The target is a DUF2691 domain-containing protein from Paenibacillus.

Target sequence: MRGISFEIPNEYGKWLPNILKPIDCKEYNWIIGAGEEYKLQDNDLVSLFPDDVDILKGKELLQFIDTTEPQYIIFADLKAFPLESNLLEIDSYEDFLISDCELILLIVDSVYTSLYCKDVETLNELYANASSLNVDSLTYITDDNNFSKKLKVR

Starting nanobody, numbered sequentially along its chain: EVQLVESGGGVVQPGGSLRLSCAASGFTFSDSIMYWYRQAAGIERELIASISSDGSALYVKSVKGRFTISRDNSENTMYLQMNSLRAEDTGLYYCAKPRVLRVGGLIFFSGGYYYWGQGTLVTVSS

In silico complex, binder last:
């Protein structure tokens, strides 16, 4: 059991906080990969994260994503590392396994969402949470159905 | 081979209309979200609209209410109807799809970048 995959609708929404609801984001440091993430601020699309952000404490991440503004996420690449762990660039599932990284969230093409998580109980909570959202094609990513060559959006 | 070919650009007066087309080939068009971007001189490309496989559309504020994105899956073609054109709409218009790998109903990102067309020029001037 590697992760979960599902499709969010092509619309504005509180996507990142709703998808990550089971996760206590404050317990992690987050690597923010190159993405294309927006929020509606006074009816304008503005960048969700500051330019050139690469690492956020969980509290900082929440300040950007856990707000009232709807989001539109074309690409997102969020990787959670336990506090005081070594931060490493993760390119593959093999890199993920050998690293201290506990969780990877990828969104591509505004719709396609995948979450990889080492802890099976947390992964099951992420599955149940996604099931409560209005998502399509929710399934587990397993060793038998995983064909991803990279765990990054860019 | 994925190909995206934009057409329908031209010179138009402020307040005028144009309809852009994006002819797509080399992939299952009906399964793919598609985007329109534009690029004014000296500026990076900016998102203007998207349309999912089921026809759900999203627009940025600067074009909402003036532009309509649509698709015809039987013709493998996406459209952008542009009404009430303004001078600031002048630029090179691109259709785009990101690179993805679809296996067994699952979508995997294979890394990299968008497929882009060559663009079609829209000039709004009096």
């Amino acid at each position: 059991m590697r992760g979960i995959s599902f499709e969010i609708p092509n619309e504005y929404g509180k996507w990142l906080p709703n998808i990550l609801k089971p996760i206590d984001c404050k317990e992690y440091n987050w690597i923010i990969g190159a993405g294309e993430e927006y929020k509606l601020q006074d009816n304008d699309l503005v960048s969700l994260f500051p330019d050139d952000v690469d690492i956020l404490k969980g509290k900082e991440l929440l300040q950007f994503i856990d707000t009232t503004e709807p989001q539109y996420i074309i690409f997102a690449d969020l990787k959670a590392f336990p506090l005081e762990s070594n931060l490493l660039e993760i390119d593959s599932y093999e890199d993920f396994l050998i690293s201290d990284c506990e969780l990877i969230l990828l969104i591509v093409d505004s719709v396609y969402t995948s979450l990889y998580c080492k802890d099976v109980e947390t992964l099951n909570e992420l599955y149940a949470n996604a099931s409560s959202l209005n998502v399509d094609s929710l399934t587990y990513i397993t060793d038998d159905n995983n064909f991803s060559k990279k765990l990054k959006v860019r | 081979e994925v190909q995206l070919v934009e057409s329908g650009g031209g010179v138009v007066q402020p307040g005028g209309s144009l309809r852009l087309s994006c002819a797509a080939s080399g992939f299952t068009f009906s399964d793919s979200i598609m985007y329109w971007y534009r690029q004014a001189a000296g500026i990076e490309r900016e998102l203007i609209a998207s349309i999912s496989s089921d026809g759900s559309a999203l627009y940025v504020k600067s074009v909402k209410g003036r532009f309509t994105i649509s698709r015809d899956n039987s013709e493998n073609t996406m459209y952008l109807q542009m009404n009430s054109l303004r001078a600031e709409d002048t630029g090179l218009y691109y259709c785009a799809k990101p690179r993805v790998l679809r296996v067994g109903g699952l979508i995997f990102f294979s890394g990299g970048y968008y497929y882009w067309g060559q663009g079609t020029l829209v000039t709004v001037s009096s």

The structures and binding effects described here, however plausible, are computed rather than measured.

## Positions 52, 58 and 107

Does the nanobody with Ser52→Asn, Leu58→Thr and Ile107→Phe still hold onto the target as well as before? No, it is predicted to hold on far less well. In the starting design, CDR2's Leu58 rests against target Glu11, Tyr12 and Tyr72, Ser52 grazes target Asn10, and CDR3's Ile107 meets target Tyr112. The smaller, more polar threonine may cover the tyrosines poorly, but the variant has no reliable bound model to check.

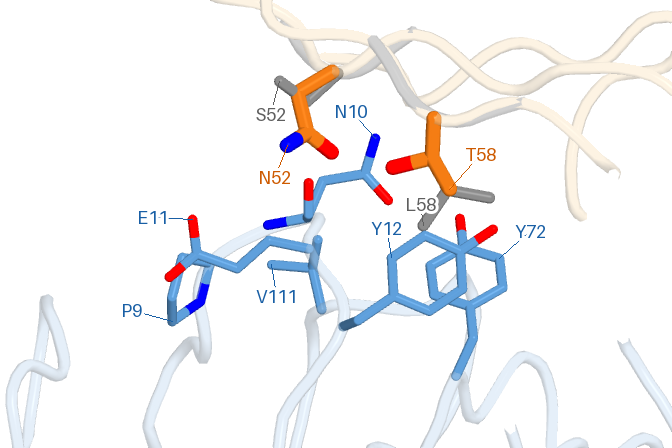
Leu58→Thr and Ser52→Asn overlaid on the earlier pose near target Asn10, Tyr12 and Tyr72, with old side chains gray, new ones orange and target residues blue. Only one of the repeated predictions is pictured each time, with dashes for its possible hydrogen bonds; the text counts only contacts that most of the models share.

## Positions 108 and 114

If the binder carried Phe108→Leu and Tyr114→Leu, would its binding get stronger? No, it is predicted to weaken. Both edits remove CDR3 rings: Phe108 lies along target Asn146, Phe147 and Ser148, while Tyr114 touches target Phe75 and hydrogen-bonds to target Glu36. Where the leucines settle is uncertain, but a leucine side chain cannot supply that bond.

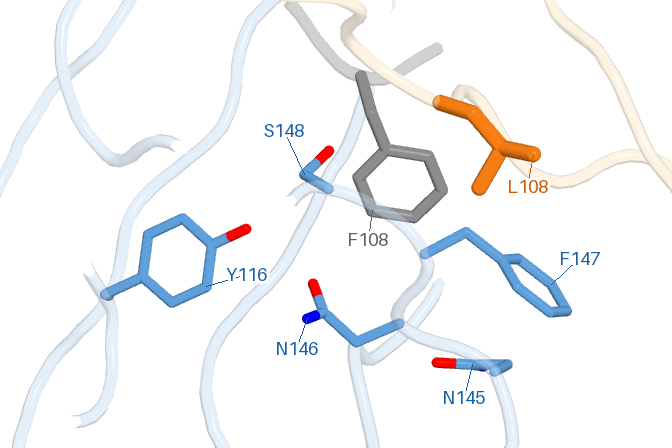
Phe108→Leu beside target Asn146, Phe147 and Ser148.

## Positions 56, 103 and 106

What is the expected outcome of Ser56→Lys, Val103→Thr and Leu106→Ile? Probably diminished binding. In the running best, Ser56 bonds through its backbone to target Asn10, while Val103 and Leu106 in CDR3 lean on target Phe147 and Asn145, respectively. Lysine could in principle keep a backbone bond, and with no dependable new structure, the contacts leave the loss unexplained.

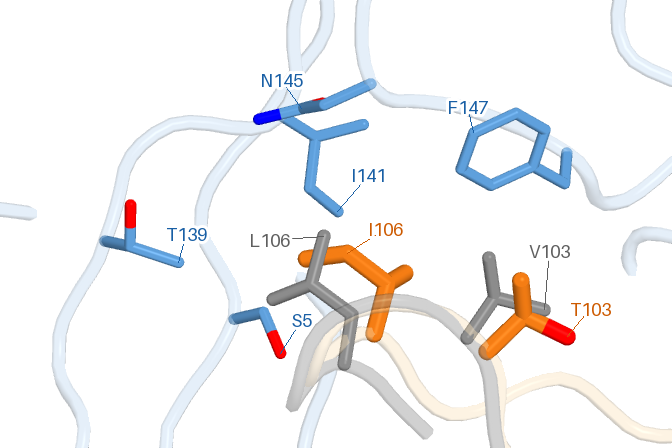
Leu106→Ile and Val103→Thr near target Ile141, Asn145 and Phe147.

## Positions 56, 58 and 112

Do Ser56→Asp, Leu58→Arg and Gly112→Ala weaken or strengthen binding? They weaken predicted binding greatly, leaving no convincing complex. Binder Gly112 only brushes target Val153 and Arg154, whereas the CDR2 edits put charges at established contacts. Arginine may be a poor substitute for leucine against the rings of target Tyr12 and Tyr72, even with target Glu11 nearby.

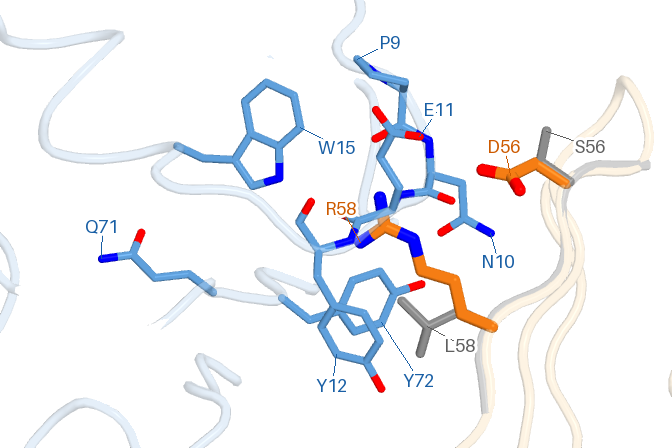
Leu58→Arg and Ser56→Asp overlaid on the earlier pose near target Asn10, Glu11, Tyr12 and Tyr72.

## Positions 102 and 107

Could you tell me whether Arg102→Asn with Ile107→Arg tends to improve or spoil binding? The pair is predicted to spoil it badly. Both original residues engage target Tyr112, Arg102 by a hydrogen bond and Ile107 by nonpolar contact. The new arrangement is unresolved, but asparagine may fall short of the tyrosine, while arginine brings charge to a hydrophobic contact.

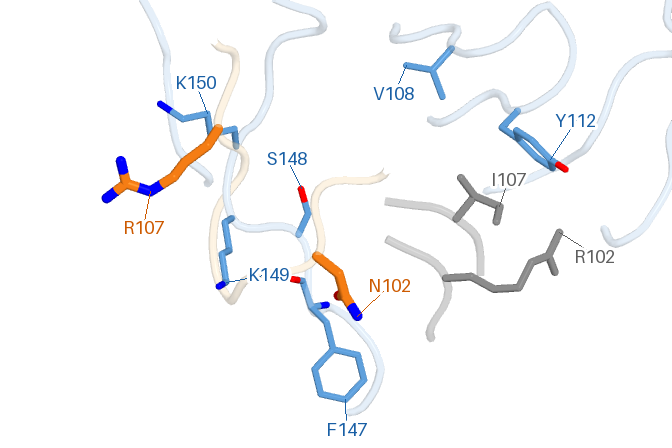
Ile107→Arg and Arg102→Asn overlaid on the earlier pose near target Val108 and Tyr112.

## Positions 33, 50 and 101

Is the effect of Ile33→Arg, Ser50→Trp and Leu101→Val on affinity positive, negative or null? Strongly negative, by prediction. Beforehand, CDR1's Ile33 touches target Asp109, Leu101 skims target Phe147, and CDR2's Ser50 hydrogen-bonds to target Asn10 and Tyr72. Tryptophan removes that hydroxyl and may crowd the site, although no trustworthy placement emerges.

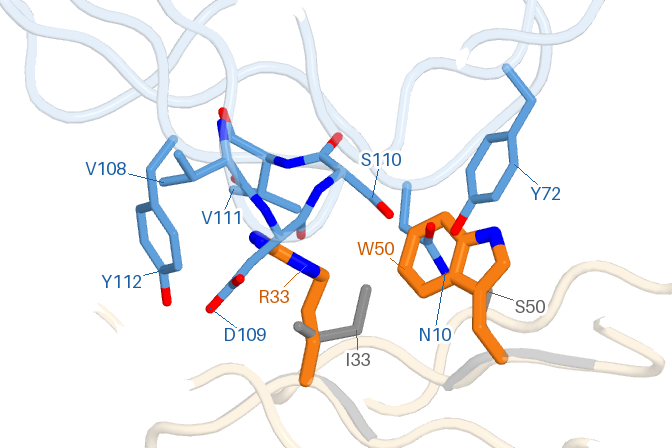
Ile33→Arg and Ser50→Trp overlaid on the earlier pose near target Asn10, Tyr72 and Asp109.

## Positions 51, 109 and 114

Does the variant with Ile51→Arg, Phe109→Trp and Tyr114→Asn hold on as well as the running best? No, its computed hold is much weaker, and its placement is unclear. Ile51 hardly reaches target Asn10, but Phe109 sits against target Val108 and Val153, where tryptophan may be too bulky. Asparagine at 114 probably cannot span target Glu36 and Phe75 as tyrosine does.

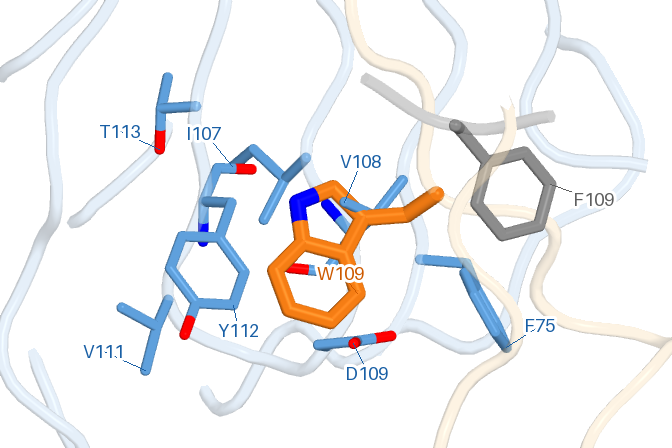
Phe109→Trp overlaid on the earlier pose near target Phe75, Val108 and Tyr112.

## Positions 50, 58 and 106

Would Ser50→Asp, Leu58→Pro and Leu106→Gln make binding stronger? No, modelled binding falls sharply, with no settled complex. Aspartate adds charge where serine bonds to target Asn10 and Tyr72, and glutamine replaces the leucine against target Asn145. Proline may distort the strand that lets neighbouring binder Tyr59 bond through its backbone to target Tyr12.

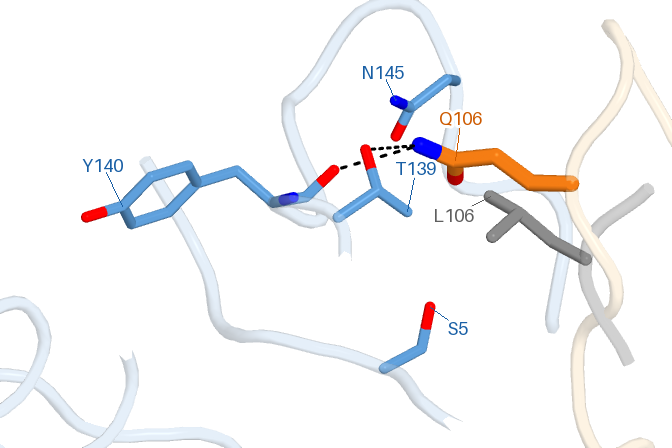
Leu106→Gln near target Thr139 and Asn145.

## Positions 33, 51 and 58

What should be expected from Ile33→Thr, Ile51→Lys and Leu58→Tyr? Probably greatly diminished binding, so the starting design remains the running best. Threonine offers less surface to target Asp109, lysine adds charge near target Asn10, and tyrosine enlarges the side chain facing target Tyr12 and Tyr72. The new contacts are uncertain, but repeated losses suggest that leucine's shape matters at 58.

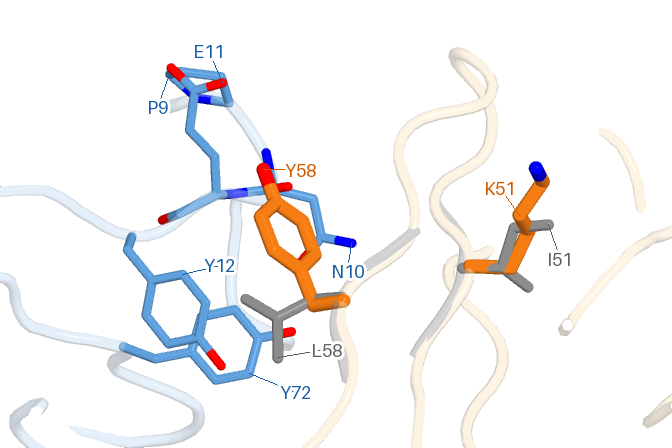
Leu58→Tyr and Ile51→Lys overlaid on the earlier pose near target Asn10, Tyr12 and Tyr72.

## Positions 52, 107 and 113

Do Ser52→Val, Ile107→Val and Tyr113→Gly weaken or strengthen binding? They strengthen predicted binding greatly, and all three are carried forward. Val52 rests against target Asn10, which serine only grazes, and the shorter Val107 keeps contact with target Tyr112. Position 113 in CDR3 has no stable target contact before or after.

Elsewhere, binder Ile33 gains target Val111, Tyr35 adds a hydrogen bond to target Asp109, and Phe109 reaches target Arg154, while Phe108 leaves target Phe147. The loops may be seating better overall, but no single edit can take the credit.

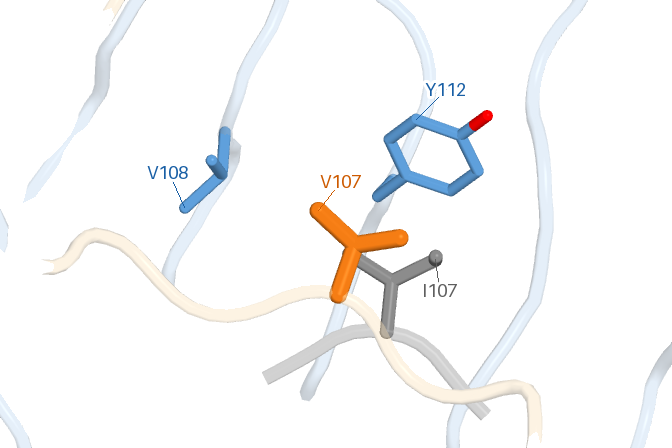
Ile107→Val beside target Val108 and Tyr112.

## Positions 106, 108 and 114

Do Leu106→Val, Phe108→Tyr and Tyr114→Phe tend to improve binding or spoil it? They are predicted to spoil it severely. Position 106 trades target Asn145 for Ile141, and Tyr108 touches target Phe147 as well as Ser148. Phe114 stays against target Phe75 but lacks the hydroxyl that bonds to target Glu36. That missing bond may contribute, as may binder Phe109 parting from target Val153 and Arg154.

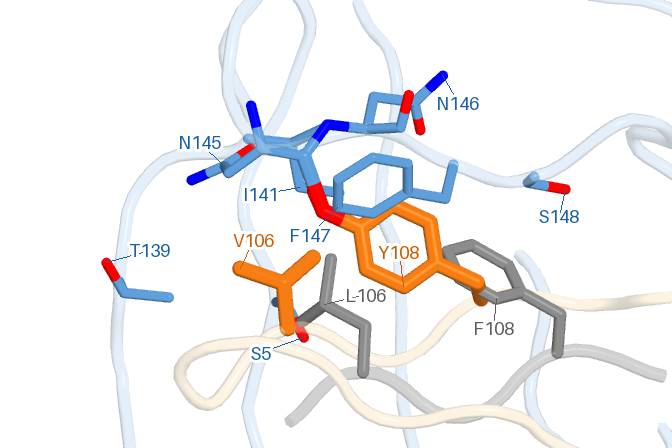
Phe108→Tyr and Leu106→Val near target Ile141, Asn145, Phe147 and Ser148.

## Positions 98 and 100

Is the effect of Pro98→Val and Val100→Leu on affinity positive, negative or null? The computed effect is positive, and both CDR3 edits join the running best. Val98 keeps proline's contacts with target Phe75 and Asp109. At 100, valine touches only target Asp109, whereas leucine also reaches target Val108 and Tyr112. Covering more nonpolar surface plausibly helps, though the edits are not tested separately.

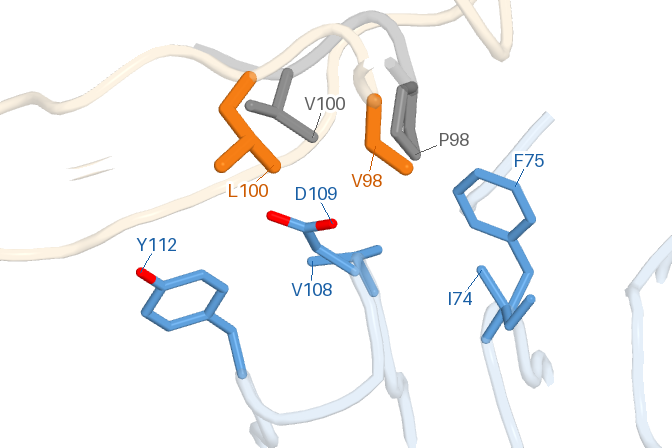
Pro98→Val and Val100→Leu near target Phe75, Val108, Asp109 and Tyr112.

## Positions 33, 35 and 114

With Ile33→Val, Tyr35→Arg and Tyr114→Glu, does the binder hold on as well as before? No, it is predicted to hold far less well, with no credible bound arrangement. In the running best, CDR1's Tyr35 lies against target Ile74 and hydrogen-bonds to target Asp109 and Ser110, a fit arginine is unlikely to reproduce. Glutamate at 114 may repel target Glu36, and valine shortens the side chain touching target Asp109 and Val111.

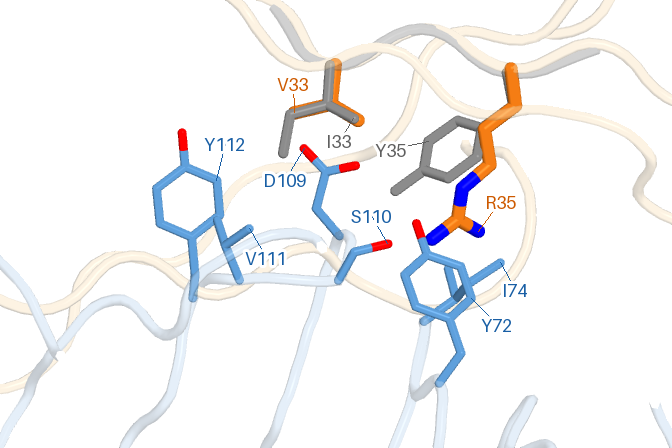
Tyr35→Arg and Ile33→Val overlaid on the earlier pose near target Ile74, Asp109 and Ser110.

## Positions 33 and 107

If the binder carried Ile33→Tyr and Val107→Gly, would binding get stronger? No, it is expected to weaken. Tyr33 keeps target Asp109 and Val111 and adds target Tyr112, but Gly107 only skims target Ser5 and Tyr112. Losing valine's packing may outweigh the new ring contact. Hydrogen bonds also disappear from binder Ser50 to target Asn10 and from binder Tyr35 to the backbone of target Asp109.

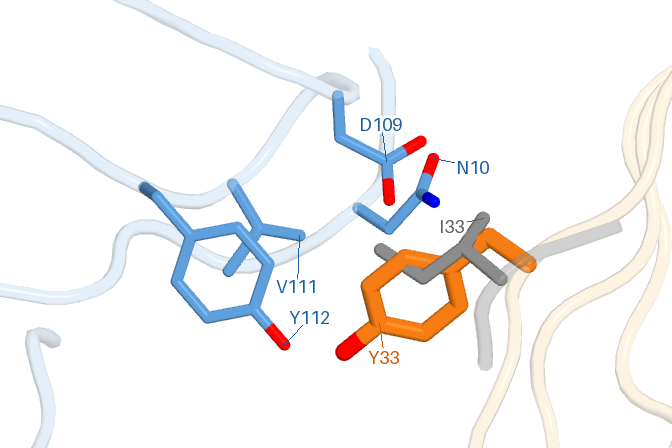
Ile33→Tyr near target Asp109, Val111 and Tyr112.

## Positions 51 and 104

What is the expected outcome of Ile51→Pro and Gly104→Phe? Probably about the same binding, so neither edit is kept. Both positions go from no lasting contact to having a partner: Pro51 bonds through its backbone to target Asn10, and Phe104 meets target Phe147. These gains may be offset as binder Ile33 loses target Asp109 and Val111, and Tyr35 loses its bond to the target's Asp109 backbone.

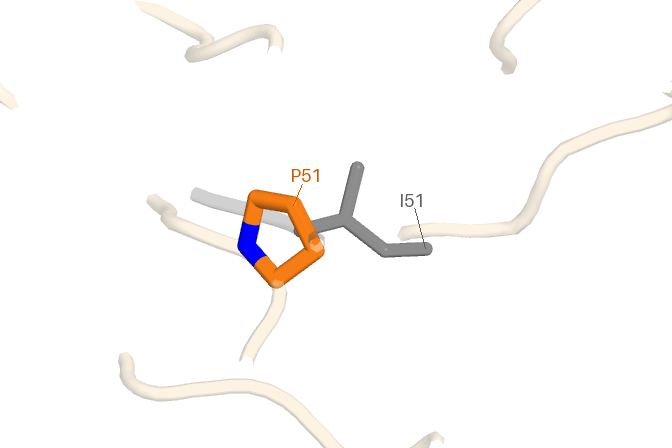
Ile51→Pro, with the old binder overlaid on the new pose and no target residue near enough to draw.

## Positions 33 and 56

Do Ile33→Pro and Ser56→Thr weaken or strengthen binding? Neither; predicted binding is roughly steady, and the running best stands. Pro33 keeps target Asp109 and swaps target Val111 for Tyr112, perhaps an even trade. Thr56 makes a backbone hydrogen bond to target Asn10, which Ser56 now only brushes, without an evident net gain.

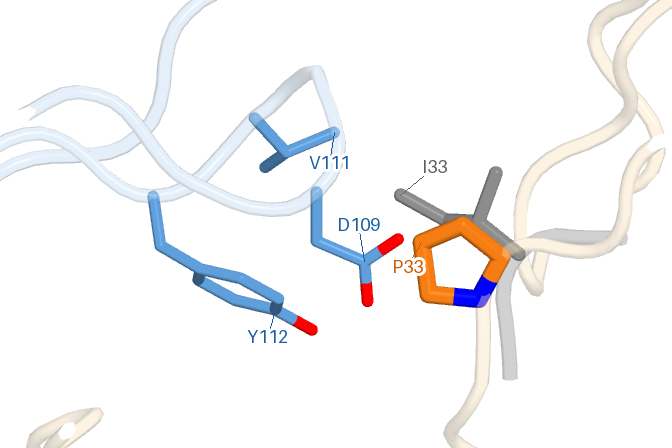
Ile33→Pro beside target Asp109, Val111 and Tyr112.

## Positions 52 and 103

Could you say whether Val52→Asn and Val103→Thr improve or spoil binding? In the predictions they seem to do neither, and they are not carried forward. Asn52 stays against target Asn10 and adds a hydrogen bond to it, while Thr103, similar in shape to valine, keeps target Phe147. The new bond may merely repay the cost of taking polar groups out of water.

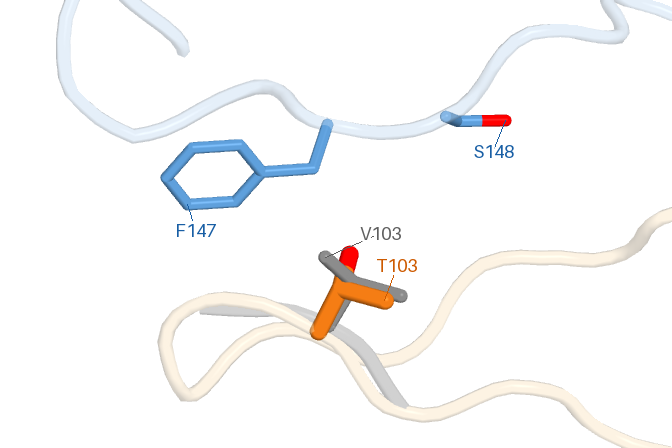
Val103→Thr beside target Phe147 and Ser148.

## The design and its interface

The best design overall carries Ser52→Val, Pro98→Val, Val100→Leu, Ile107→Val and Tyr113→Gly, and is predicted to bind far better than the start.

Its sequence: EVQLVESGGGVVQPGGSLRLSCAASGFTFSDSIMYWYRQAAGIERELIASIVSDGSALYVKSVKGRFTISRDNSENTMYLQMNSLRAEDTGLYYCAKVRLLRVGGLVFFSGGGYYWGQGTLVTVSS

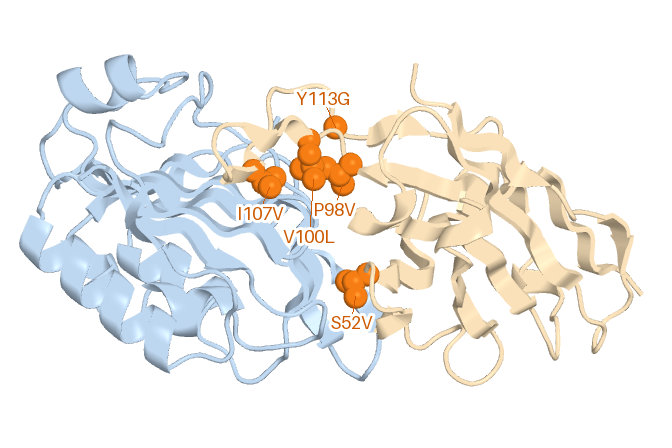
The whole complex, with the target pale blue, the binder pale orange and side chains that differ from the start as orange spheres.

What does this target want from a binder? The predictions favor well-placed hydroxyls amid close hydrophobic packing. Binder Tyr35 bonds to target Asp109 and Ser110, the small Ser50 to target Asn10 and Tyr72, and both framework Tyr37 and CDR3's Tyr114 to target Glu36. Around them, binder Leu47 covers target Tyr72 and Ile74, and Leu58 covers target Glu11, Tyr12 and Tyr72.

In CDR3, the favored set is aliphatic Val98, Leu100 and Val107 over target Phe75, Val108, Asp109 and Tyr112, with the binder's phenylalanines retained at 108 and 109. Binder position 52 appears to suit a side chain that reaches target Asn10, either valine or asparagine. There is some latitude at 33, 51, 56, 103 and 104, where certain paired edits leave predicted binding about level.

The predictions argue against replacing Leu58, removing Tyr114's hydroxyl, putting bulk or charge at 50 or arginine at 35, and giving 107 a ring, a charge or no side chain. Each warning comes from edits made in combination, and the most consistent concern Leu58 and Tyr114, where every variant with a replacement is predicted to bind less well.